User: The target is a Sel1 repeat family protein: MNKRERLWSRYWAIRDNHHPGHCTPILWHLAMGGDTMAMVELSSTFSRPGRIFERFTQAGLAFRAFRRGDATGAQHLAMNAFNIGDLGQYRHWLGKAARLGDNDAARELRRFEIRLPHEDAALIGRKRPYKSFDFPEAE

The starting design is a 64-residue minibinder: MRFEGLSEEEKAEVKRRFLEVARDSKDLTGPTEENRFFIFAMGSQFKDLFSYDEIEEMIDELFA

In silico complex, binder last:
Amino acid sequence: MNKRERLWSRYWAIRDNHHPGHCTPILWHLAMGGDTMAMVELSSTFSRPGRIFERFTQAGLAFRAFRRGDATGAQHLAMNAFNIGDLGQYRHWLGKAARLGDNDAARELRRFEIRLPHEDAALIGRKRPYKSFDFPEAE
Amino acid sequence: MRFEGLSEEEKAEVKRRFLEVARDSKDLTGPTEENRFFIFAMGSQFKDLFSYDEIEEMIDELFA
Repeated sequence: MNKRERLWSRYWAIRDNHHPGHCTPILWHLAMGGDTMAMVELSSTFSRPGRIFERFTQAGLAFRAFRRGDATGAQHLAMNAFNIGDLGQYRHWLGKAARLGDNDAARELRRFEIRLPHEDAALIGRKRPYKSFDFPEAE
Repeated sequence: MRFEGLSEEEKAEVKRRFLEVARDSKDLTGPTEENRFFIFAMGSQFKDLFSYDEIEEMIDELFA
């Protein structure tokens, strides 16, 4: 049995409550390796299924750029968050871009949060309808 | 909704579960930037318990 088949066997054992563990890391690993069934299963875990592999791959490159201090990386992460409707992350990444010197991000952040206390802005992100990121062992 | 009003013990359990999931992902998929961002995305569902900066710090410590 090859590694892919062993990982699927472990996934189903955890899913069916026959083995302890976490399903989502397995699905992610298989999806990163190109397994289209894992891509489908992983996307059903999120509120917005679809091209989830492309989304995380593109976000990964932007995240690398951000960690190197590139404001454009943070801006791209903000755009990614906006496109999936995660306004909490959108605010977070705009703030990072602004602190790295992106004046357009600073202007957009002020427009987005004008007159809102920091706590109220966090509530906006919390209301984003990301489908619950469930760890399958719970159900 | 699901993290409001948690005791300190319940918050610690959520953190422990997140770190277990994150470690499994690190061990299985490795220290790629894509995997780091995937773990960040998983952790962001706990933003009521941890700030995004705290999630980034936990990931940095895990991948150190």

Where does it sit?

Advisor: Every structure and binding outcome here is computed rather than measured. Binder helix 1 runs along target H22, P25 and H29. Helix 2 covers a largely hydrophobic patch around target W28, L42 and F56, and helix 3 reaches target Q89, H92 and K96.

User: Describe the change in predicted affinity from E4->R + E33->Q + F38->R.

Advisor: Predicted affinity falls, and the mutant has no reliable placement. Binder E4 has no stable contact to lose, but E33 forms a salt bridge with target R67, and F38 nestles among target T24, W28, L42 and F56. A charge in that greasy pocket is a plausible cost, though the three mutations cannot be separated.

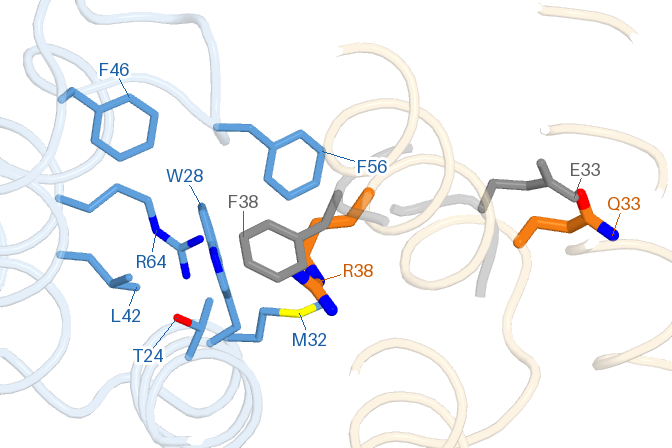
F38->R and E33->Q near target W28, F56 and R64, with old side chains gray, new ones orange and target residues blue. Dashes in these pictures mark polar contacts in a single prediction; the text counts only contacts that most of the models share.

User: Assess whether F38->L is likely to gain or lose affinity.

Advisor: It is likely to lose affinity, and its docking is uncertain. Leucine stays hydrophobic but probably cannot span target W28 and F56 as the broad aromatic ring does.

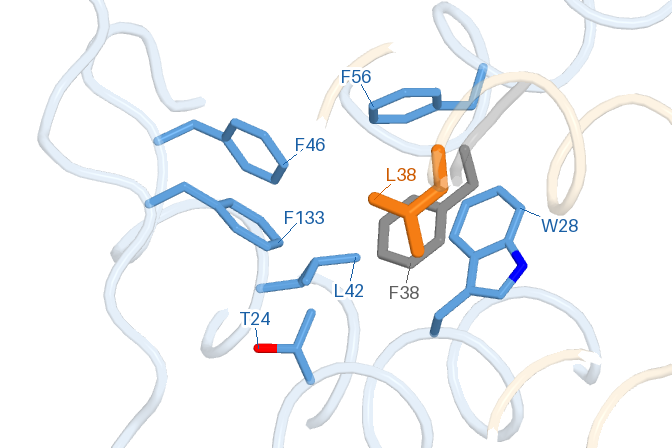
F38->L, overlaid on the earlier pose, among target T24, W28, L42 and F56.

User: What is your best estimate for E33->F + D60->L?

Advisor: Binding weakens greatly, by this estimate, with no dependable pose. Binder E33 gives up the charge that pairs with target R67, while D60 only grazes that arginine. Removing two acids near a basic patch may be the problem.

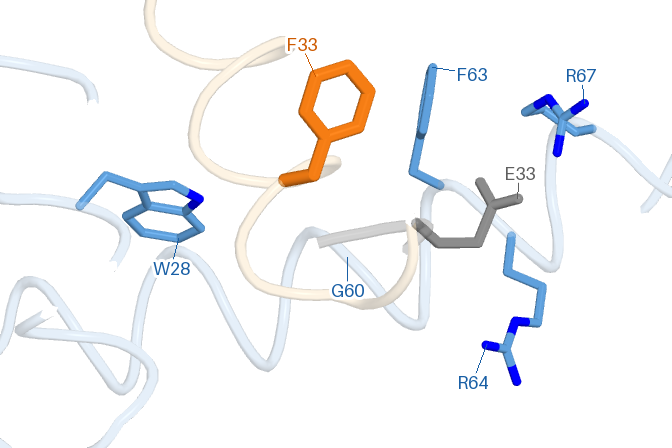
E33->F, overlaid on the earlier pose, near target F63, R64 and R67.

User: If we swap in L28->F + F38->I, does the binder hold on any differently?

Advisor: Yes, it is predicted to lose hold, and no clear pose emerges. Binder L28 fits against target L7, I26 and H29, where a ring might be crowded, and isoleucine at 38 removes the pocket's aromatic partner. Either could contribute.

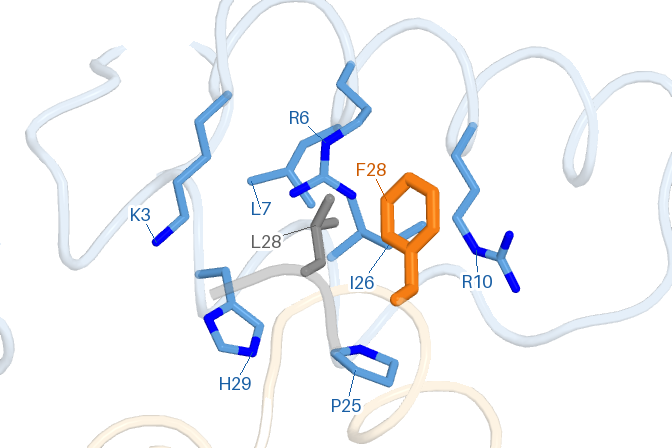
L28->F near target L7, I26 and H29.

User: Is the interaction likely to be reinforced by F38->V?

Advisor: No, it is likely undermined, with the placement unresolved. Valine presumably underfills the space between target W28, L42 and F56. The starting design remains the running best.

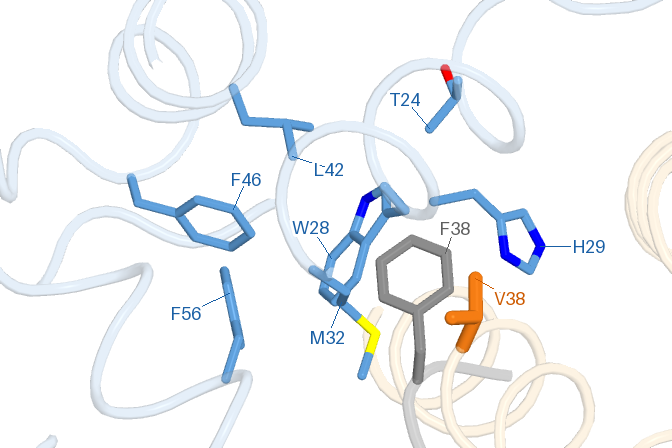
F38->V among target T24, W28, L42 and F56.

User: So if I introduce E10->Q, does binding go down?

Advisor: No, predicted binding goes up, and this becomes the running best. Neither side chain at this helix 1 position makes a lasting target contact. Elsewhere, binder R17 gains contact with target H22 and binder Q45 with target F46, while binder E33 stops packing against target R67. Any benefit from removing the charge seems indirect.

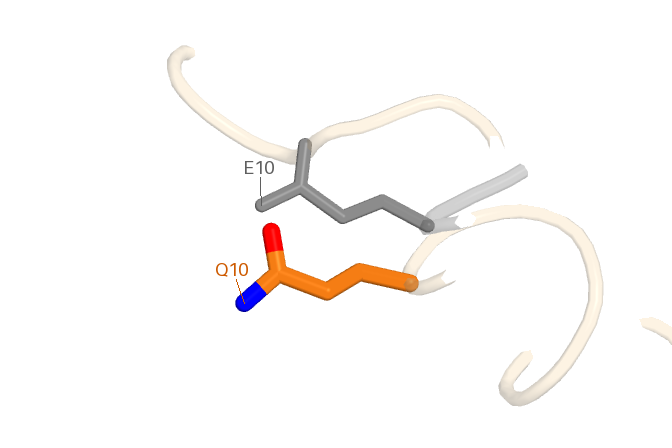
E10->Q, with no target residue close enough to draw.

User: Describe the change in predicted affinity from L6->Y + F37->I.

Advisor: Predicted affinity holds steady, so neither is kept. Binder loop position 6 loses a faint contact with target E137. Binder F37 touches target F56, A59, F63 and L77, whereas isoleucine keeps only F56. The pose shifts, and a new hydrogen bond from binder Q45 to the target S47 backbone may help compensate.

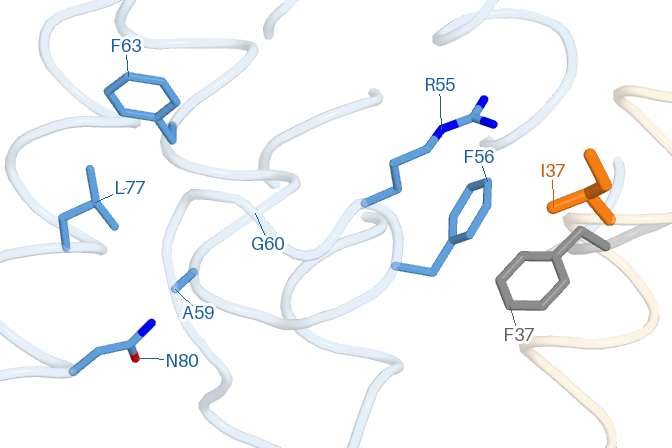
F37->I near target F56, A59, F63 and L77.

User: Is E34->S + E56->I likely to gain or lose affinity?

Advisor: It is likely to lose a great deal, and it docks without confidence. Binder E34 in helix 2 rests on target M32, while E56 in helix 3 hydrogen-bonds to target H92 and pairs with K96. Serine has less reach, and isoleucine can form neither polar link, so both may matter.

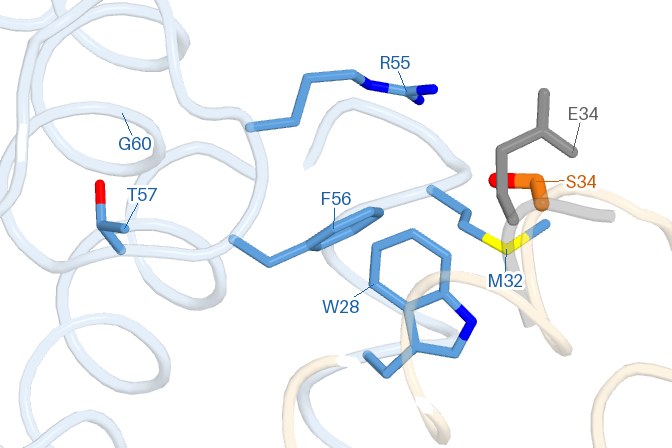
E34->S near target W28, M32 and F56.

User: Would you estimate that E4->T + F38->V + F40->H strengthens, weakens or preserves binding?

Advisor: It weakens binding sharply, by this estimate, leaving no trustworthy pose. Binder E4 only brushes target E139, and binder F40 lies against target Q89 and W93. F38->V is already unfavorable alone in the starting design, but the others' share is unknown.

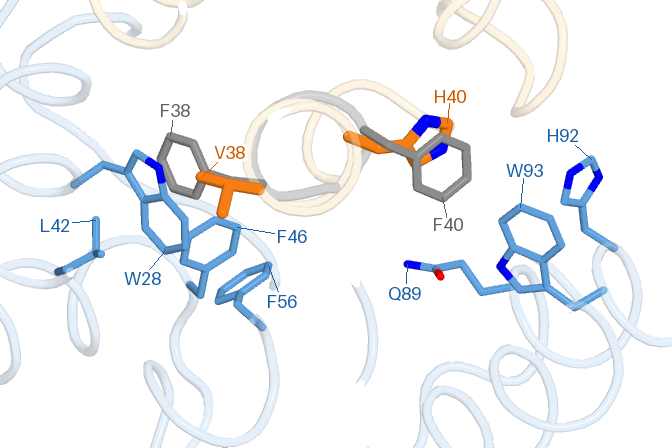
F38->V and F40->H, overlaid on the earlier pose, near target W28, F56, Q89 and W93.

User: With E34->L + F38->R + Y52->L, does the binder hold on any differently?

Advisor: Yes, its modelled hold is far weaker and its position uncertain. Besides changing the partner of target M32, this puts a charge at the aromatic pocket and removes the binder tyrosine that hydrogen-bonds to the target Q89 backbone.

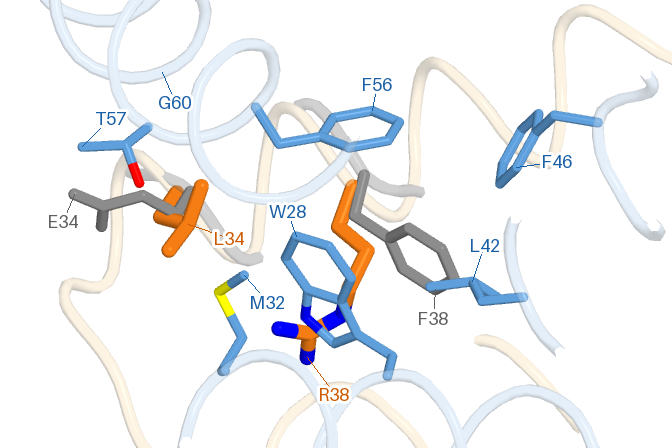
F38->R and E34->L, overlaid on the earlier pose, near target W28, M32 and F56.

User: Is the interaction likely to be reinforced by E34->L alone?

Advisor: No, it is likely undermined severely, again without a reliable pose. Leucine would seem to suit target M32, so the old contact does not explain this. Glutamate's charge or unbranched stem may matter.

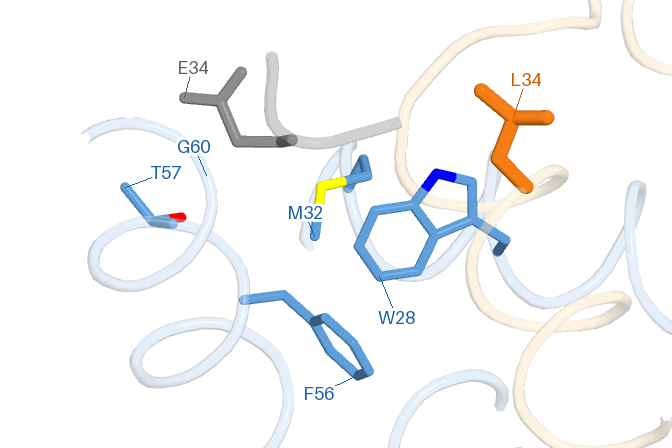
E34->L, overlaid on the earlier pose, near target W28 and M32.

User: So if I introduce R2->Y + F18->V + S44->N, does binding go down?

Advisor: Yes, predicted binding drops steeply, and the docking is unresolved. Binder R2 skims target L123 and the tail at E137 to E139, binder F18 leans on target F135, and binder S44 hydrogen-bonds to target Q89. Lost aromatic packing is one possible cause, but no mutation is isolated.

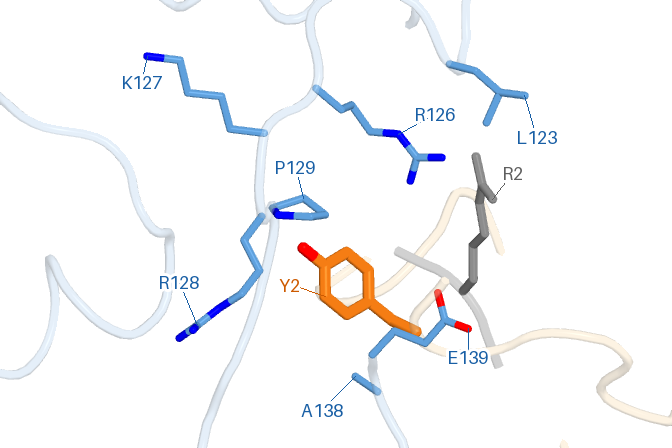
R2->Y, overlaid on the earlier pose, near target L123, A138 and E139.

User: Describe the change in predicted affinity from T29->S + F40->Y + D48->E.

Advisor: Predicted affinity rises, and all three join the running best. Binder S29 keeps the hydrogen bond to target H29 but loses threonine's contact with W28. Binder position 40 leaves target Q89 and W93, and loop position 48 has no stable contact either way. The pose shifts: binder Q45 gains hydrogen bonds to target T45 and S47, and binder R36 no longer sits near the like charge of target R67. That resettling may explain the gain, though no single mutation can be credited.

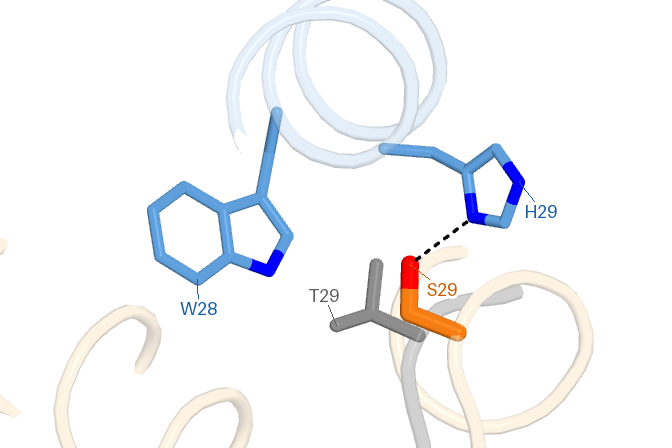
T29->S beside target W28 and H29.

User: Assess whether F37->L is likely to gain or lose affinity.

Advisor: Likely neither, so the running best stands. Binder F37 now touches only target F56, and leucine preserves that contact, suggesting the ring is dispensable here.

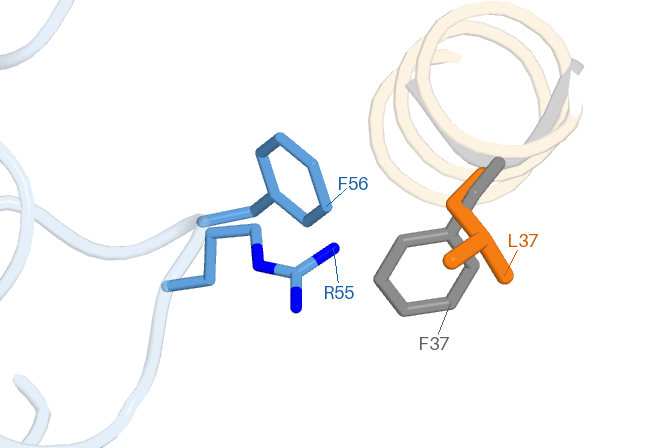
F37->L beside target R55 and F56.

User: What is your best estimate for F3->Q + V14->I + R17->K?

Advisor: Binding weakens greatly, by this estimate, and no convincing pose remains. All three original residues meet the target's tail: binder F3 at E137 and A138, V14 at F135 and E137, and R17 through packing on F135 and a salt bridge to E137. Two mutations are conservative, but shape and reach may count here, as may the lost ring.

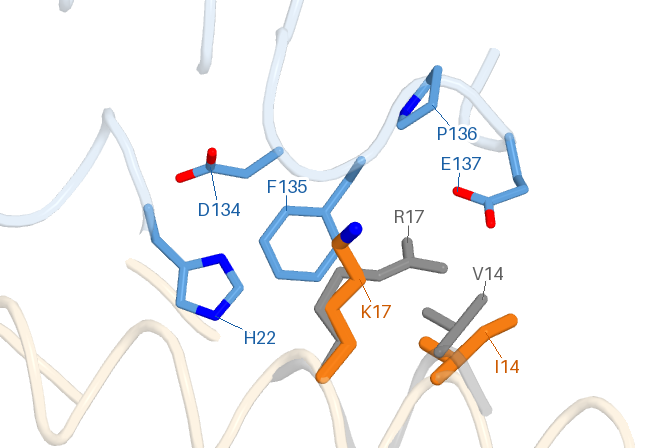
R17->K and V14->I, overlaid on the earlier pose, near target H22, F135 and E137.

User: If we swap in K11->R, does the binder hold on any differently?

Advisor: Yes, it is predicted to lose hold. Neither residue at this helix 1 position steadily touches the target, yet the pose moves. Binder E33 and E34 gain salt bridges to target R67 and R64, while the binder's first three residues lose contacts with the target's tail. That trade appears unfavorable, though the contacts do not explain what triggers it.

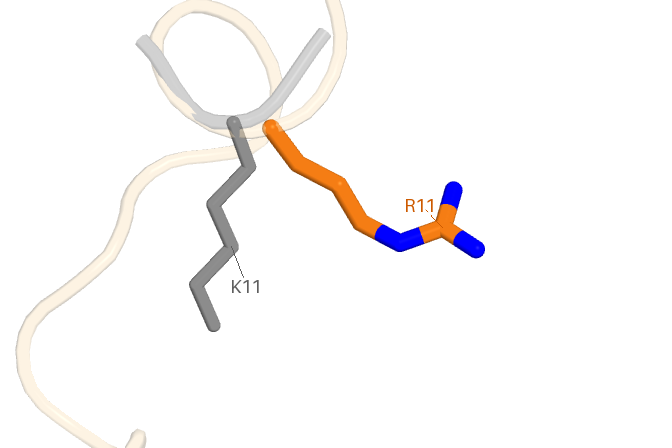
K11->R, with the old binder overlaid on the new pose and no target residue close enough to draw.

User: Is the interaction likely to be reinforced by F37->L + Y52->D?

Advisor: Yes, it is likely reinforced, and both are kept. Binder position 37 goes from packing on target F56 to just brushing R55 and F56. Since F37->L alone is neutral, the gain points to Y52->D or the combination. Neither tyrosine nor aspartate at this helix 3 position now makes a stable contact, so the reason is unclear.

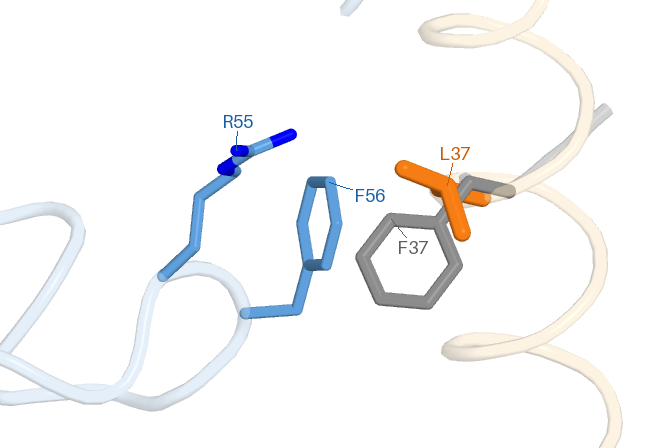
F37->L near target R55 and F56.

User: Which design is best overall?

Advisor: It carries E10->Q + T29->S + F37->L + F40->Y + D48->E + Y52->D. It is predicted to bind far better than the start, with a confidently modelled interface: MRFEGLSEEQKAEVKRRFLEVARDSKDLSGPTEENRLFIYAMGSQFKELFSDDEIEEMIDELFA

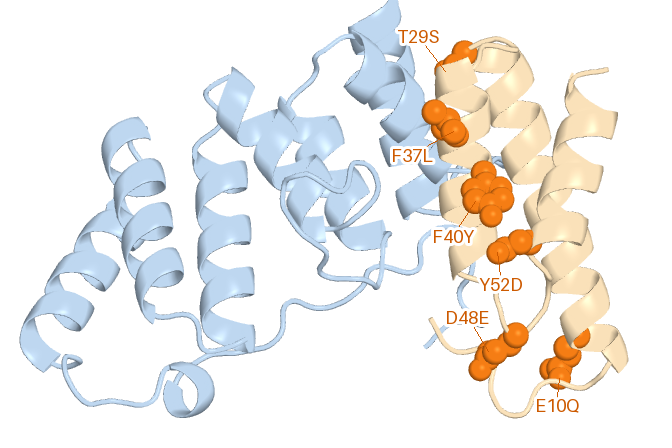
The final complex, with the target pale blue, the binder pale orange and side chains that differ from the start as orange spheres.

User: What does this target want from a binder?

Advisor: In helix 2, the predictions favor aromatic F38 in the pocket of target T24, W28, L42, F46 and F56. Around it, they favor glutamate at binder 34 against target W28 and M32, with amides at binder 35 and 45 hydrogen-bonding to target W28 and to T45 and S47, respectively.

In helix 1, the favored design sets hydrophobic V21 on target P25, L28 against target L7 and I26, and a small hydroxyl at 29 toward target H29. Nonpolar binder F3, V14 and F18 hold the target's tail, with binder R17 pairing with target E137. These roles rest on modelled contacts and combined mutations.

The predictions argue most directly against smaller aliphatic residues at binder 38, leucine at 34 and arginine at 11, while 37 tolerates leucine. They also favor Q10 and, alongside L37, D52, so positions without stable target contacts deserve attention too.